Q: What surface of the target does this minibinder cover?

The target, a DUF7884 domain-containing protein: MSSAPPDRRAAAAAGLLRRVFASLEAPLTFRLWDGTTTCVGTTGESGCAVVFRSRGAFRRIVRRPTSLRFGEAYIHGELDIEGDIFAAMRAASAIERLRVPLGARLAVLAGLLRV

The starting binder, 74 residues long: MSEKVKKRTEIVMNLYLYYAREYKKINKIYKADGGGDKEIKKEYKYYKKSHDALLKYLKKFLSEDELKELIKQV

A model of the two together, with the target as the first chain:
């Protein structure tokens, strides 16, 4: 919609999500606090979107992005899930199988400084 | 806050019931198959892992009595 560039911190966050979930074996859509949307994992329509409403929530969750952490954040209201909840369950299953190389983990931790 | 947590806990409880019932069904099929059919095995693993994960979440939010009552509905 807007021709203005995304929030610098949201753009950095989108980049980190693409790095963390580069090998995800499912399609998954994220939406950030400024409306920035990024799709990760395999190509195709994800049935749901995971929504980070604040920088704080993003930083807390992405430090250790496990399906348990996403689920806890959802129940406590730190994270929203929009769309098909069963698609979210399939994405959670794929997250459990995700292998993040050590170099990528370190890059994510360093990259959180820019978010 | 408390109301949002209550609503989301209820959603997870309903997901648990769905996955527990599906796990119960596929478990019978998987055991009868003896592990030979790859598609049956894939479905079994998916429903078992989803059931186990949802149960783990619910143990953090439900009392022992509430959890026992939920499991009875399976």

A: It covers a mostly helical surface. Binder helix 1 lies against target Y74, I75, I85 and F86, with its R8 reaching target D80. Helix 2 meets target L68, E72, M89 and S93, among others. All structures and binding effects here are inferred by computation, not observed.

Q: Each step is compared with the best design so far, the baseline. Do L15→F and Y18→Q improve the fit to the target?

A: No, predicted binding is far worse, and the start remains the baseline. Binder L15 rests against target I85 and F86, and binder Y18 also meets F86. The variant cannot be placed reliably, so its contacts are unknown. Phenylalanine may crowd this hydrophobic patch, or glutamine may cover it poorly.

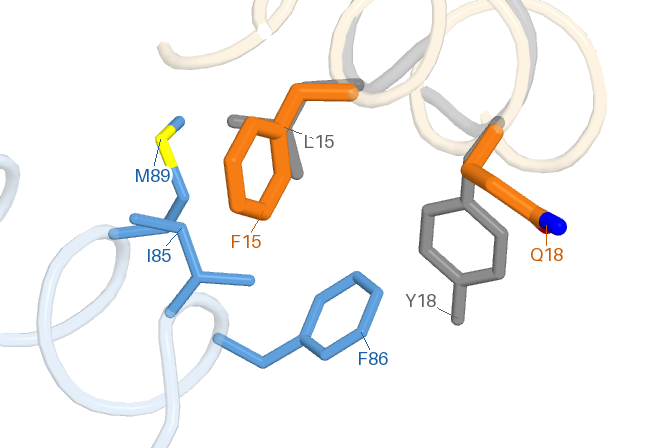
L15→F and Y18→Q overlaid on the earlier pose, with old side chains gray, new ones orange, and target I85, F86 and M89 blue. Here and below, any dashes link polar atoms that lie close in one sampled model; the text counts only contacts that most of the models share.

Q: How does a variant with V5→M and K49→T bind compared with the baseline?

A: Much more tightly, by prediction, and it becomes the baseline. Methionine touches target I75 and H76, as valine does. Binder K49 has no stable partner, whereas threonine hydrogen-bonds to target S93 and lies against E96 and R97. Elsewhere, new contacts include a salt bridge from binder K56 to target E96. A short, neutral side chain may sit better beside the target's arginine, but neither mutation is tested alone.

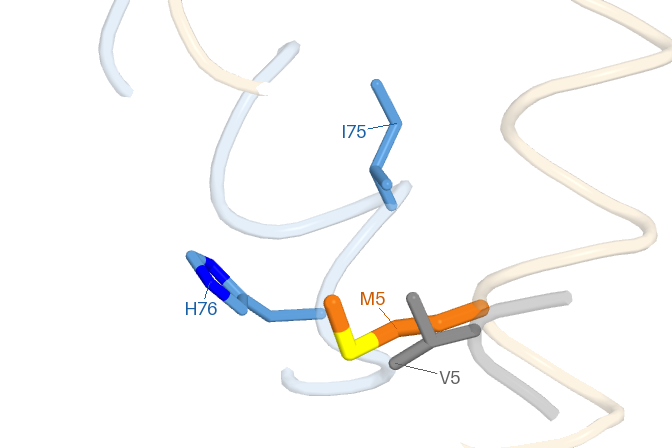
V5→M beside target I75 and H76.

Q: Do S50→D and K59→E make a better or a worse binder?

A: A far worse one in the predictions, so both are dropped. Binder S50 grazes target M89 and S93, while aspartate presses a charge against the hydrophobic M89, which is probably costly. Binder T49 loses its hold on target S93 and R97, and binder K56 loses its salt bridge. Position 59 makes no lasting contact either way.

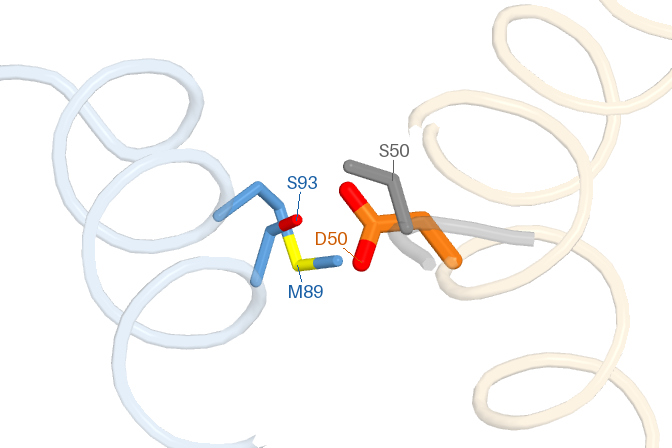
S50→D beside target M89 and S93.

Q: Could L15→I and Y46→R give the binder a tighter hold?

A: No, the modelled hold is far looser, and the baseline stands. There, binder L15 meets target I85 and M89, and binder Y46 lies on target R90 and S93. No dependable placement emerges for the variant. Isoleucine's branching near the backbone may fit badly, or the new arginine may repel R90.

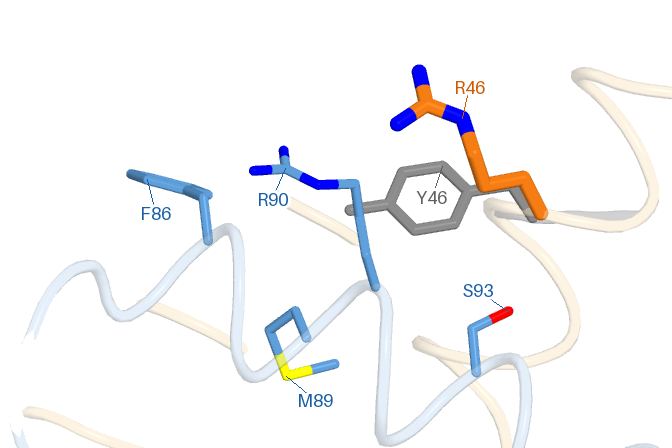
Y46→R overlaid on the earlier pose, near target R90 and S93.

Q: Is the interface more complementary with K4→E, S50→F and Y57→L?

A: No, predicted binding is about the same, and the set is not kept. Glutamate gives up binder K4's contact with target G77 and salt bridge to D80. Phenylalanine sits more fully than serine on target M89 and S93 and adds A92. Leucine loses tyrosine's hydrogen bond to target S67 but reaches E72 and I75. Binder T49 also loses contacts, so gains and losses may cancel.

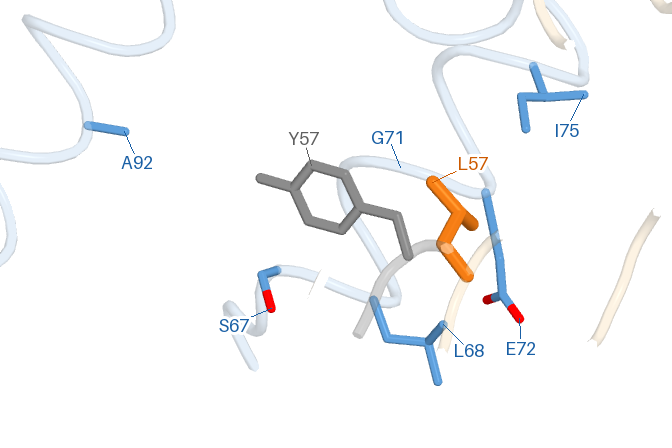
Y57→L among target S67, L68, G71, E72 and I75.

Q: Describe how the variant with M5→V, Y57→L and K60→L binds.

A: It is predicted to bind more tightly and becomes the baseline. Binder L57 again trades the bond to target S67 for contact with E72 and I75, keeping L68 and G71. Binder L60 stays against target L68 and E72 without lysine's salt bridge, and the restored V5 touches target I75. Binder K4 and K56 lose salt bridges too. Better hydrophobic packing may outweigh those losses, though the credit belongs to the set.

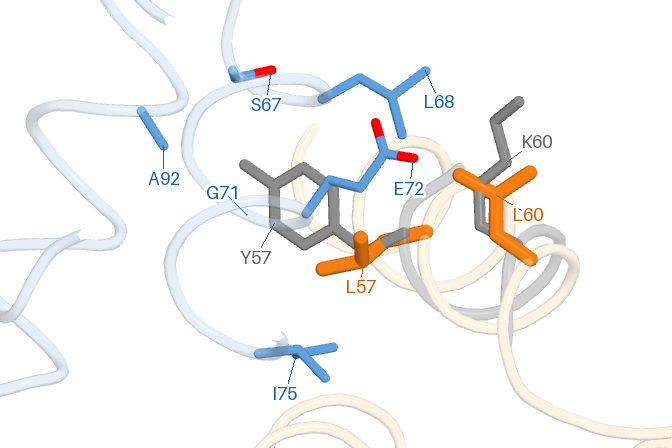
Y57→L and K60→L near target L68, G71, E72 and I75.

Q: Is the binder better or worse with T9→V?

A: Neither; its computed binding stays comparable, and T9 remains. Valine settles against target I75, which threonine only brushes, but binder F61 loses contact with target E72, perhaps offsetting that gain.

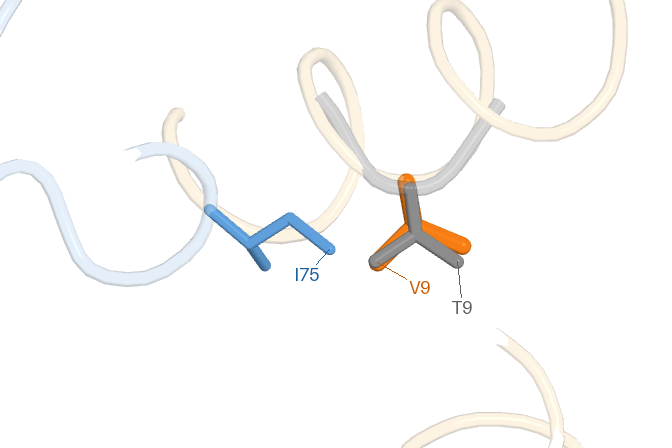
T9→V beside target I75.

Q: Could V5→H, R8→V and Y18→F tighten the hold?

A: No, a far looser hold is predicted, and none is kept. Binder R8 hydrogen-bonds to the backbone of target Y74 and L79, lies along Y74 and I75, and forms a salt bridge with D80. Valine cannot supply those polar links, which makes it a likely cause. But the variant's position is uncertain, and the other mutations may disturb contacts with target I75 and F86.

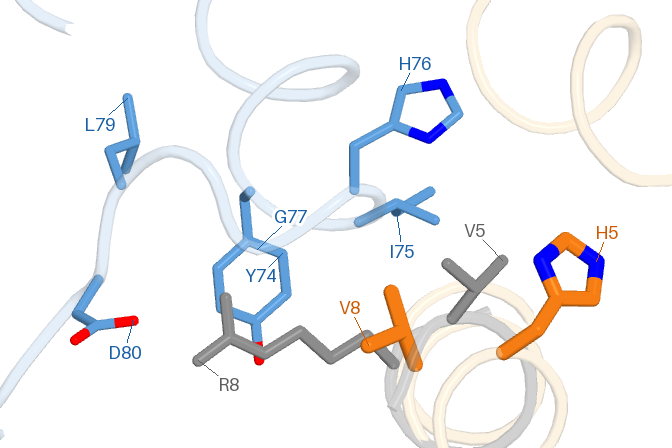
R8→V and V5→H overlaid on the earlier pose, near target Y74, I75, L79 and D80.

Q: Do Y46→Q and K56→I improve complementarity?

A: No, modelled binding is essentially unchanged, and the baseline stays. Glutamine only skims target S93, where tyrosine covers R90 and S93. Isoleucine touches target L68 just as lysine does. The aromatic ring at binder position 46 appears dispensable.

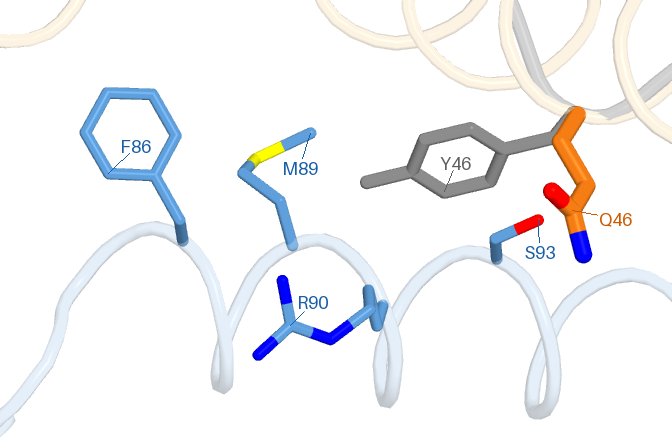
Y46→Q near target R90 and S93.

Q: How does the A53→I variant compare with the baseline?

A: It is expected to bind more tightly and is carried forward. Alanine hardly reaches target S67, while isoleucine spans S67, A92 and E96. Binder K56 eases away from target L68. This single mutation earns the credit, probably because the larger hydrophobic side chain fills space that alanine leaves empty.

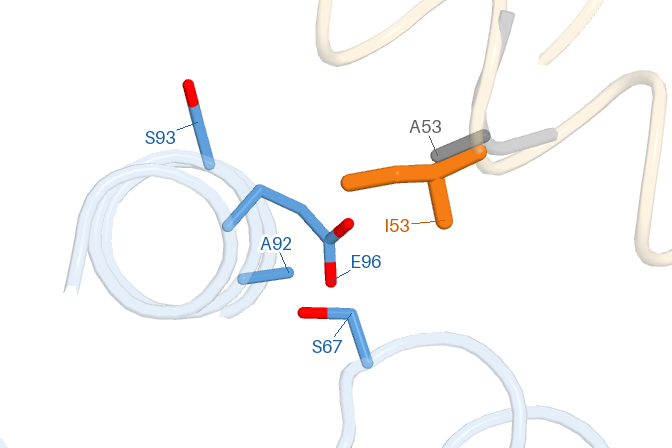
A53→I among target S67, A92, S93 and E96.

Q: Do K4→E and T49→S make the binder better or worse?

A: Neither, by prediction, so the baseline holds. Binder position 4 is only marginally in contact with either charge. Serine swaps threonine's packing against target S93 and E96 for a hydrogen bond to S93, and binder E43 gains a salt bridge to target R90. Either small hydroxyl side chain seems to suit position 49.

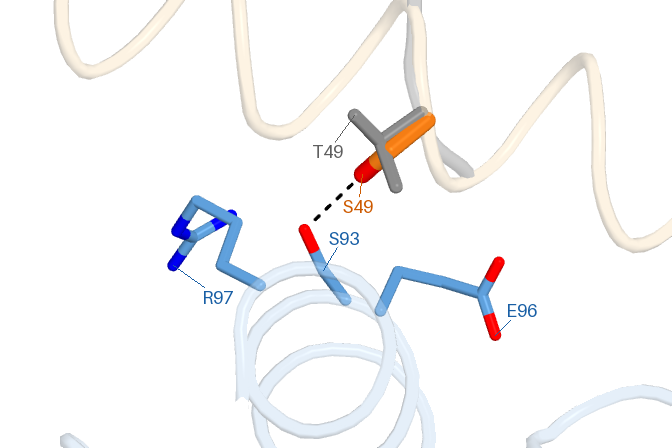
T49→S near target S93, E96 and R97.

Q: Could R8→I and S50→D strengthen the grip?

A: No, the computed grip is far weaker, and both are discarded. The variant has no trustworthy placement. Isoleucine cannot reproduce binder R8's bonds to the target backbone and D80, and aspartate would again put a charge near target M89. Either could explain the drop.

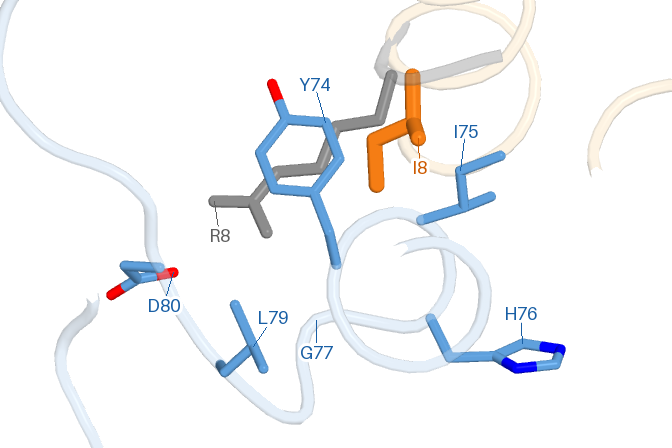
R8→I overlaid on the earlier pose, near target Y74, L79 and D80.

Q: Does the fit improve with E43→N, K45→E and L60→V?

A: No, predicted binding stays about level, and none is adopted. Binder positions 43 and 45 have no consistent target partner before or after. The shorter valine scarcely reaches target E72, which leucine rests against, apparently at little cost.

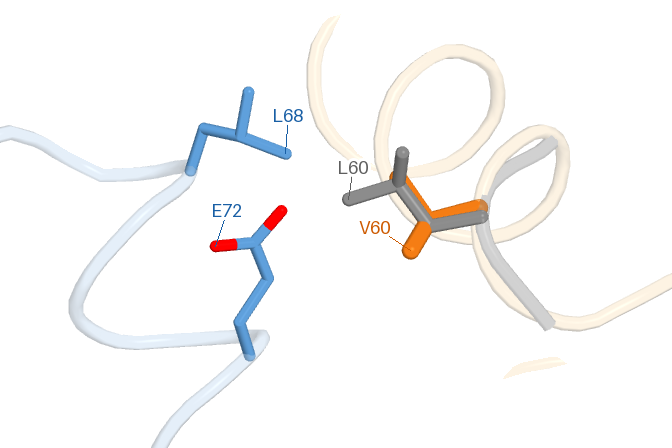
L60→V near target L68 and E72.

Q: Describe binding with V5→S, I11→E and K56→Q.

A: It is modelled as much like that of the baseline, which stays. Serine loses valine's contact with target H76 but keeps I75 and hydrogen-bonds to its backbone. Glutamate hydrogen-bonds to target Y74, which isoleucine only grazes, and binder position 56 still just brushes target L68. The new bonds may merely repay the cost of taking polar groups out of water.

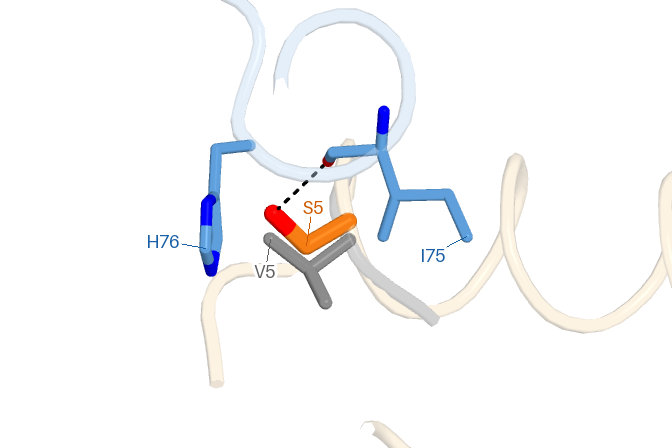
V5→S beside target I75 and H76.

Q: Do I53→S, K56→L and L57→N yield a better or a worse binder?

A: A worse one in the predictions, so they are left behind. Serine hydrogen-bonds to target S67 but loses isoleucine's reach to A92 and E96. Asparagine keeps target L68 and G71 and bonds to the E72 backbone, but loses I75. Binder position 56 remains peripheral. Polar bonds seem a poor exchange for hydrophobic bulk here, though the effects cannot be separated.

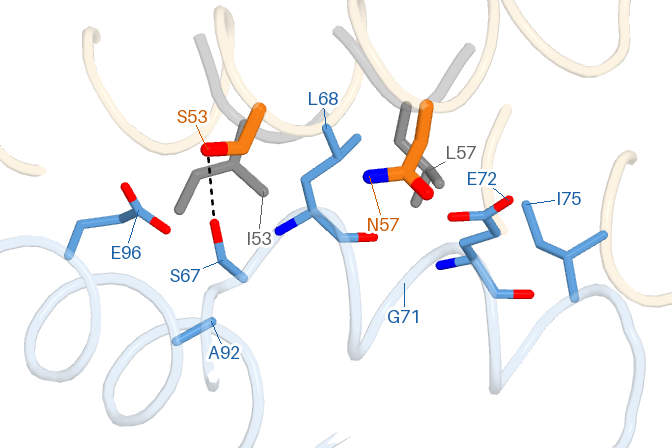
L57→N and I53→S among target S67, L68, E72, I75, A92 and E96.

Q: Could Y46→E give a tighter hold?

A: No, the expected hold is similar, and Y46 stays. Glutamate replaces tyrosine's packing against target R90 and S93 with a hydrogen bond to S93 and a salt bridge to R97. With two target arginines nearby, this site seems to accept neutral or acidic residues, consistent with possible repulsion in the earlier Y46→R variant.

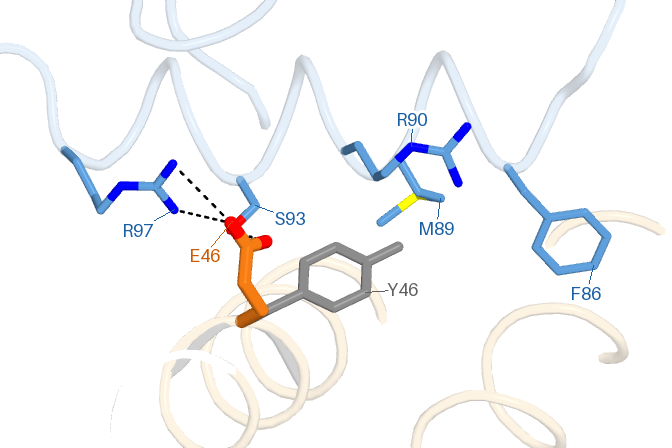
Y46→E near target R90, S93 and R97.

Q: Do R8→Y and Y18→V improve complementarity?

A: No, computed binding is far worse, and neither is kept. The predictions cannot settle where the variant sits. Tyrosine lacks arginine's charge for target D80, and valine may be too short to reach target F86 as binder Y18 does.

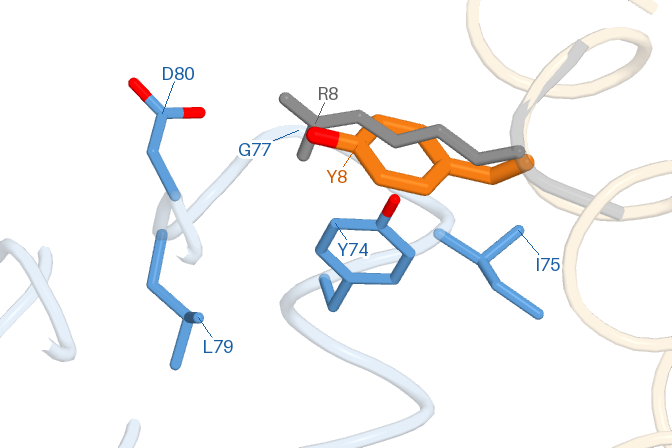
R8→Y overlaid on the earlier pose, near target Y74, L79 and D80.

Q: How does the variant with K4→E and V5→K bind?

A: About as the baseline does, by prediction, so nothing changes. Binder position 4 goes from glancing contact to none that lasts. Lysine at position 5 loses target H76 but still lies against I75, presumably through its hydrocarbon stem.

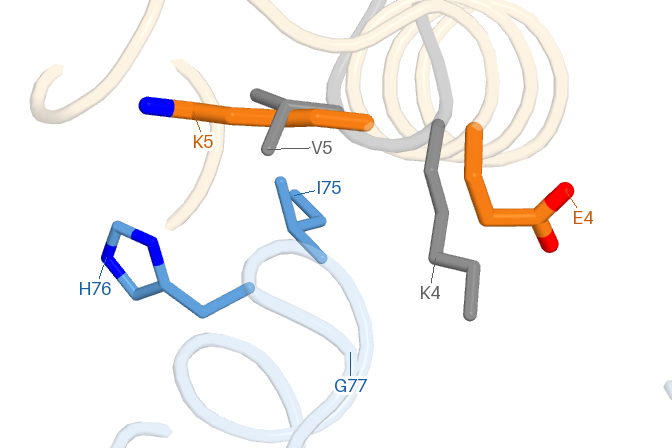
V5→K and K4→E near target I75, H76 and G77.

Q: Which design is best overall?

A: The one carrying K49→T, A53→I, Y57→L and K60→L. It is predicted to bind far better than the start, and its interface is modelled with confidence.

Its sequence: MSEKVKKRTEIVMNLYLYYAREYKKINKIYKADGGGDKEIKKEYKYYKTSHDILLKLLKLFLSEDELKELIKQV

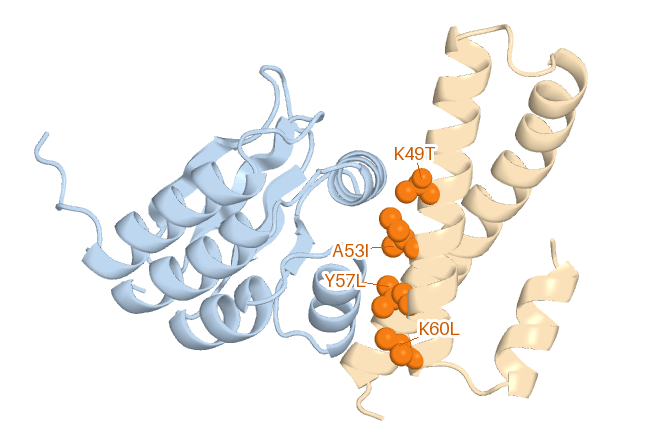
The final complex, with the target pale blue, the binder pale orange, and side chains that differ from the start as orange spheres.

Q: What does this target want from a binder?

A: On helix 1, the predictions favor keeping R8 for target D80 and the nearby backbone, and L15 and Y18 for the hydrophobic patch around target F86. Every variant replacing one of them fares far worse, though none is changed alone. Binder V12, Y19, L54 and F61 also cover hydrophobic surface but are untested.

On helix 2, they favor aliphatic bulk: isoleucine at 53 between target S67 and A92, and leucine at 57 across target L68 to I75. Leucine or valine serves at binder position 60, and threonine or serine at 49. Positions 4, 5 and 56 tolerate variety, and 46 accepts tyrosine, glutamine or glutamate. The combined mutations argue against aspartate at 50, arginine at 46, and small polar residues at 53 and 57. An extra hydrogen bond or salt bridge does not by itself ensure tighter predicted binding.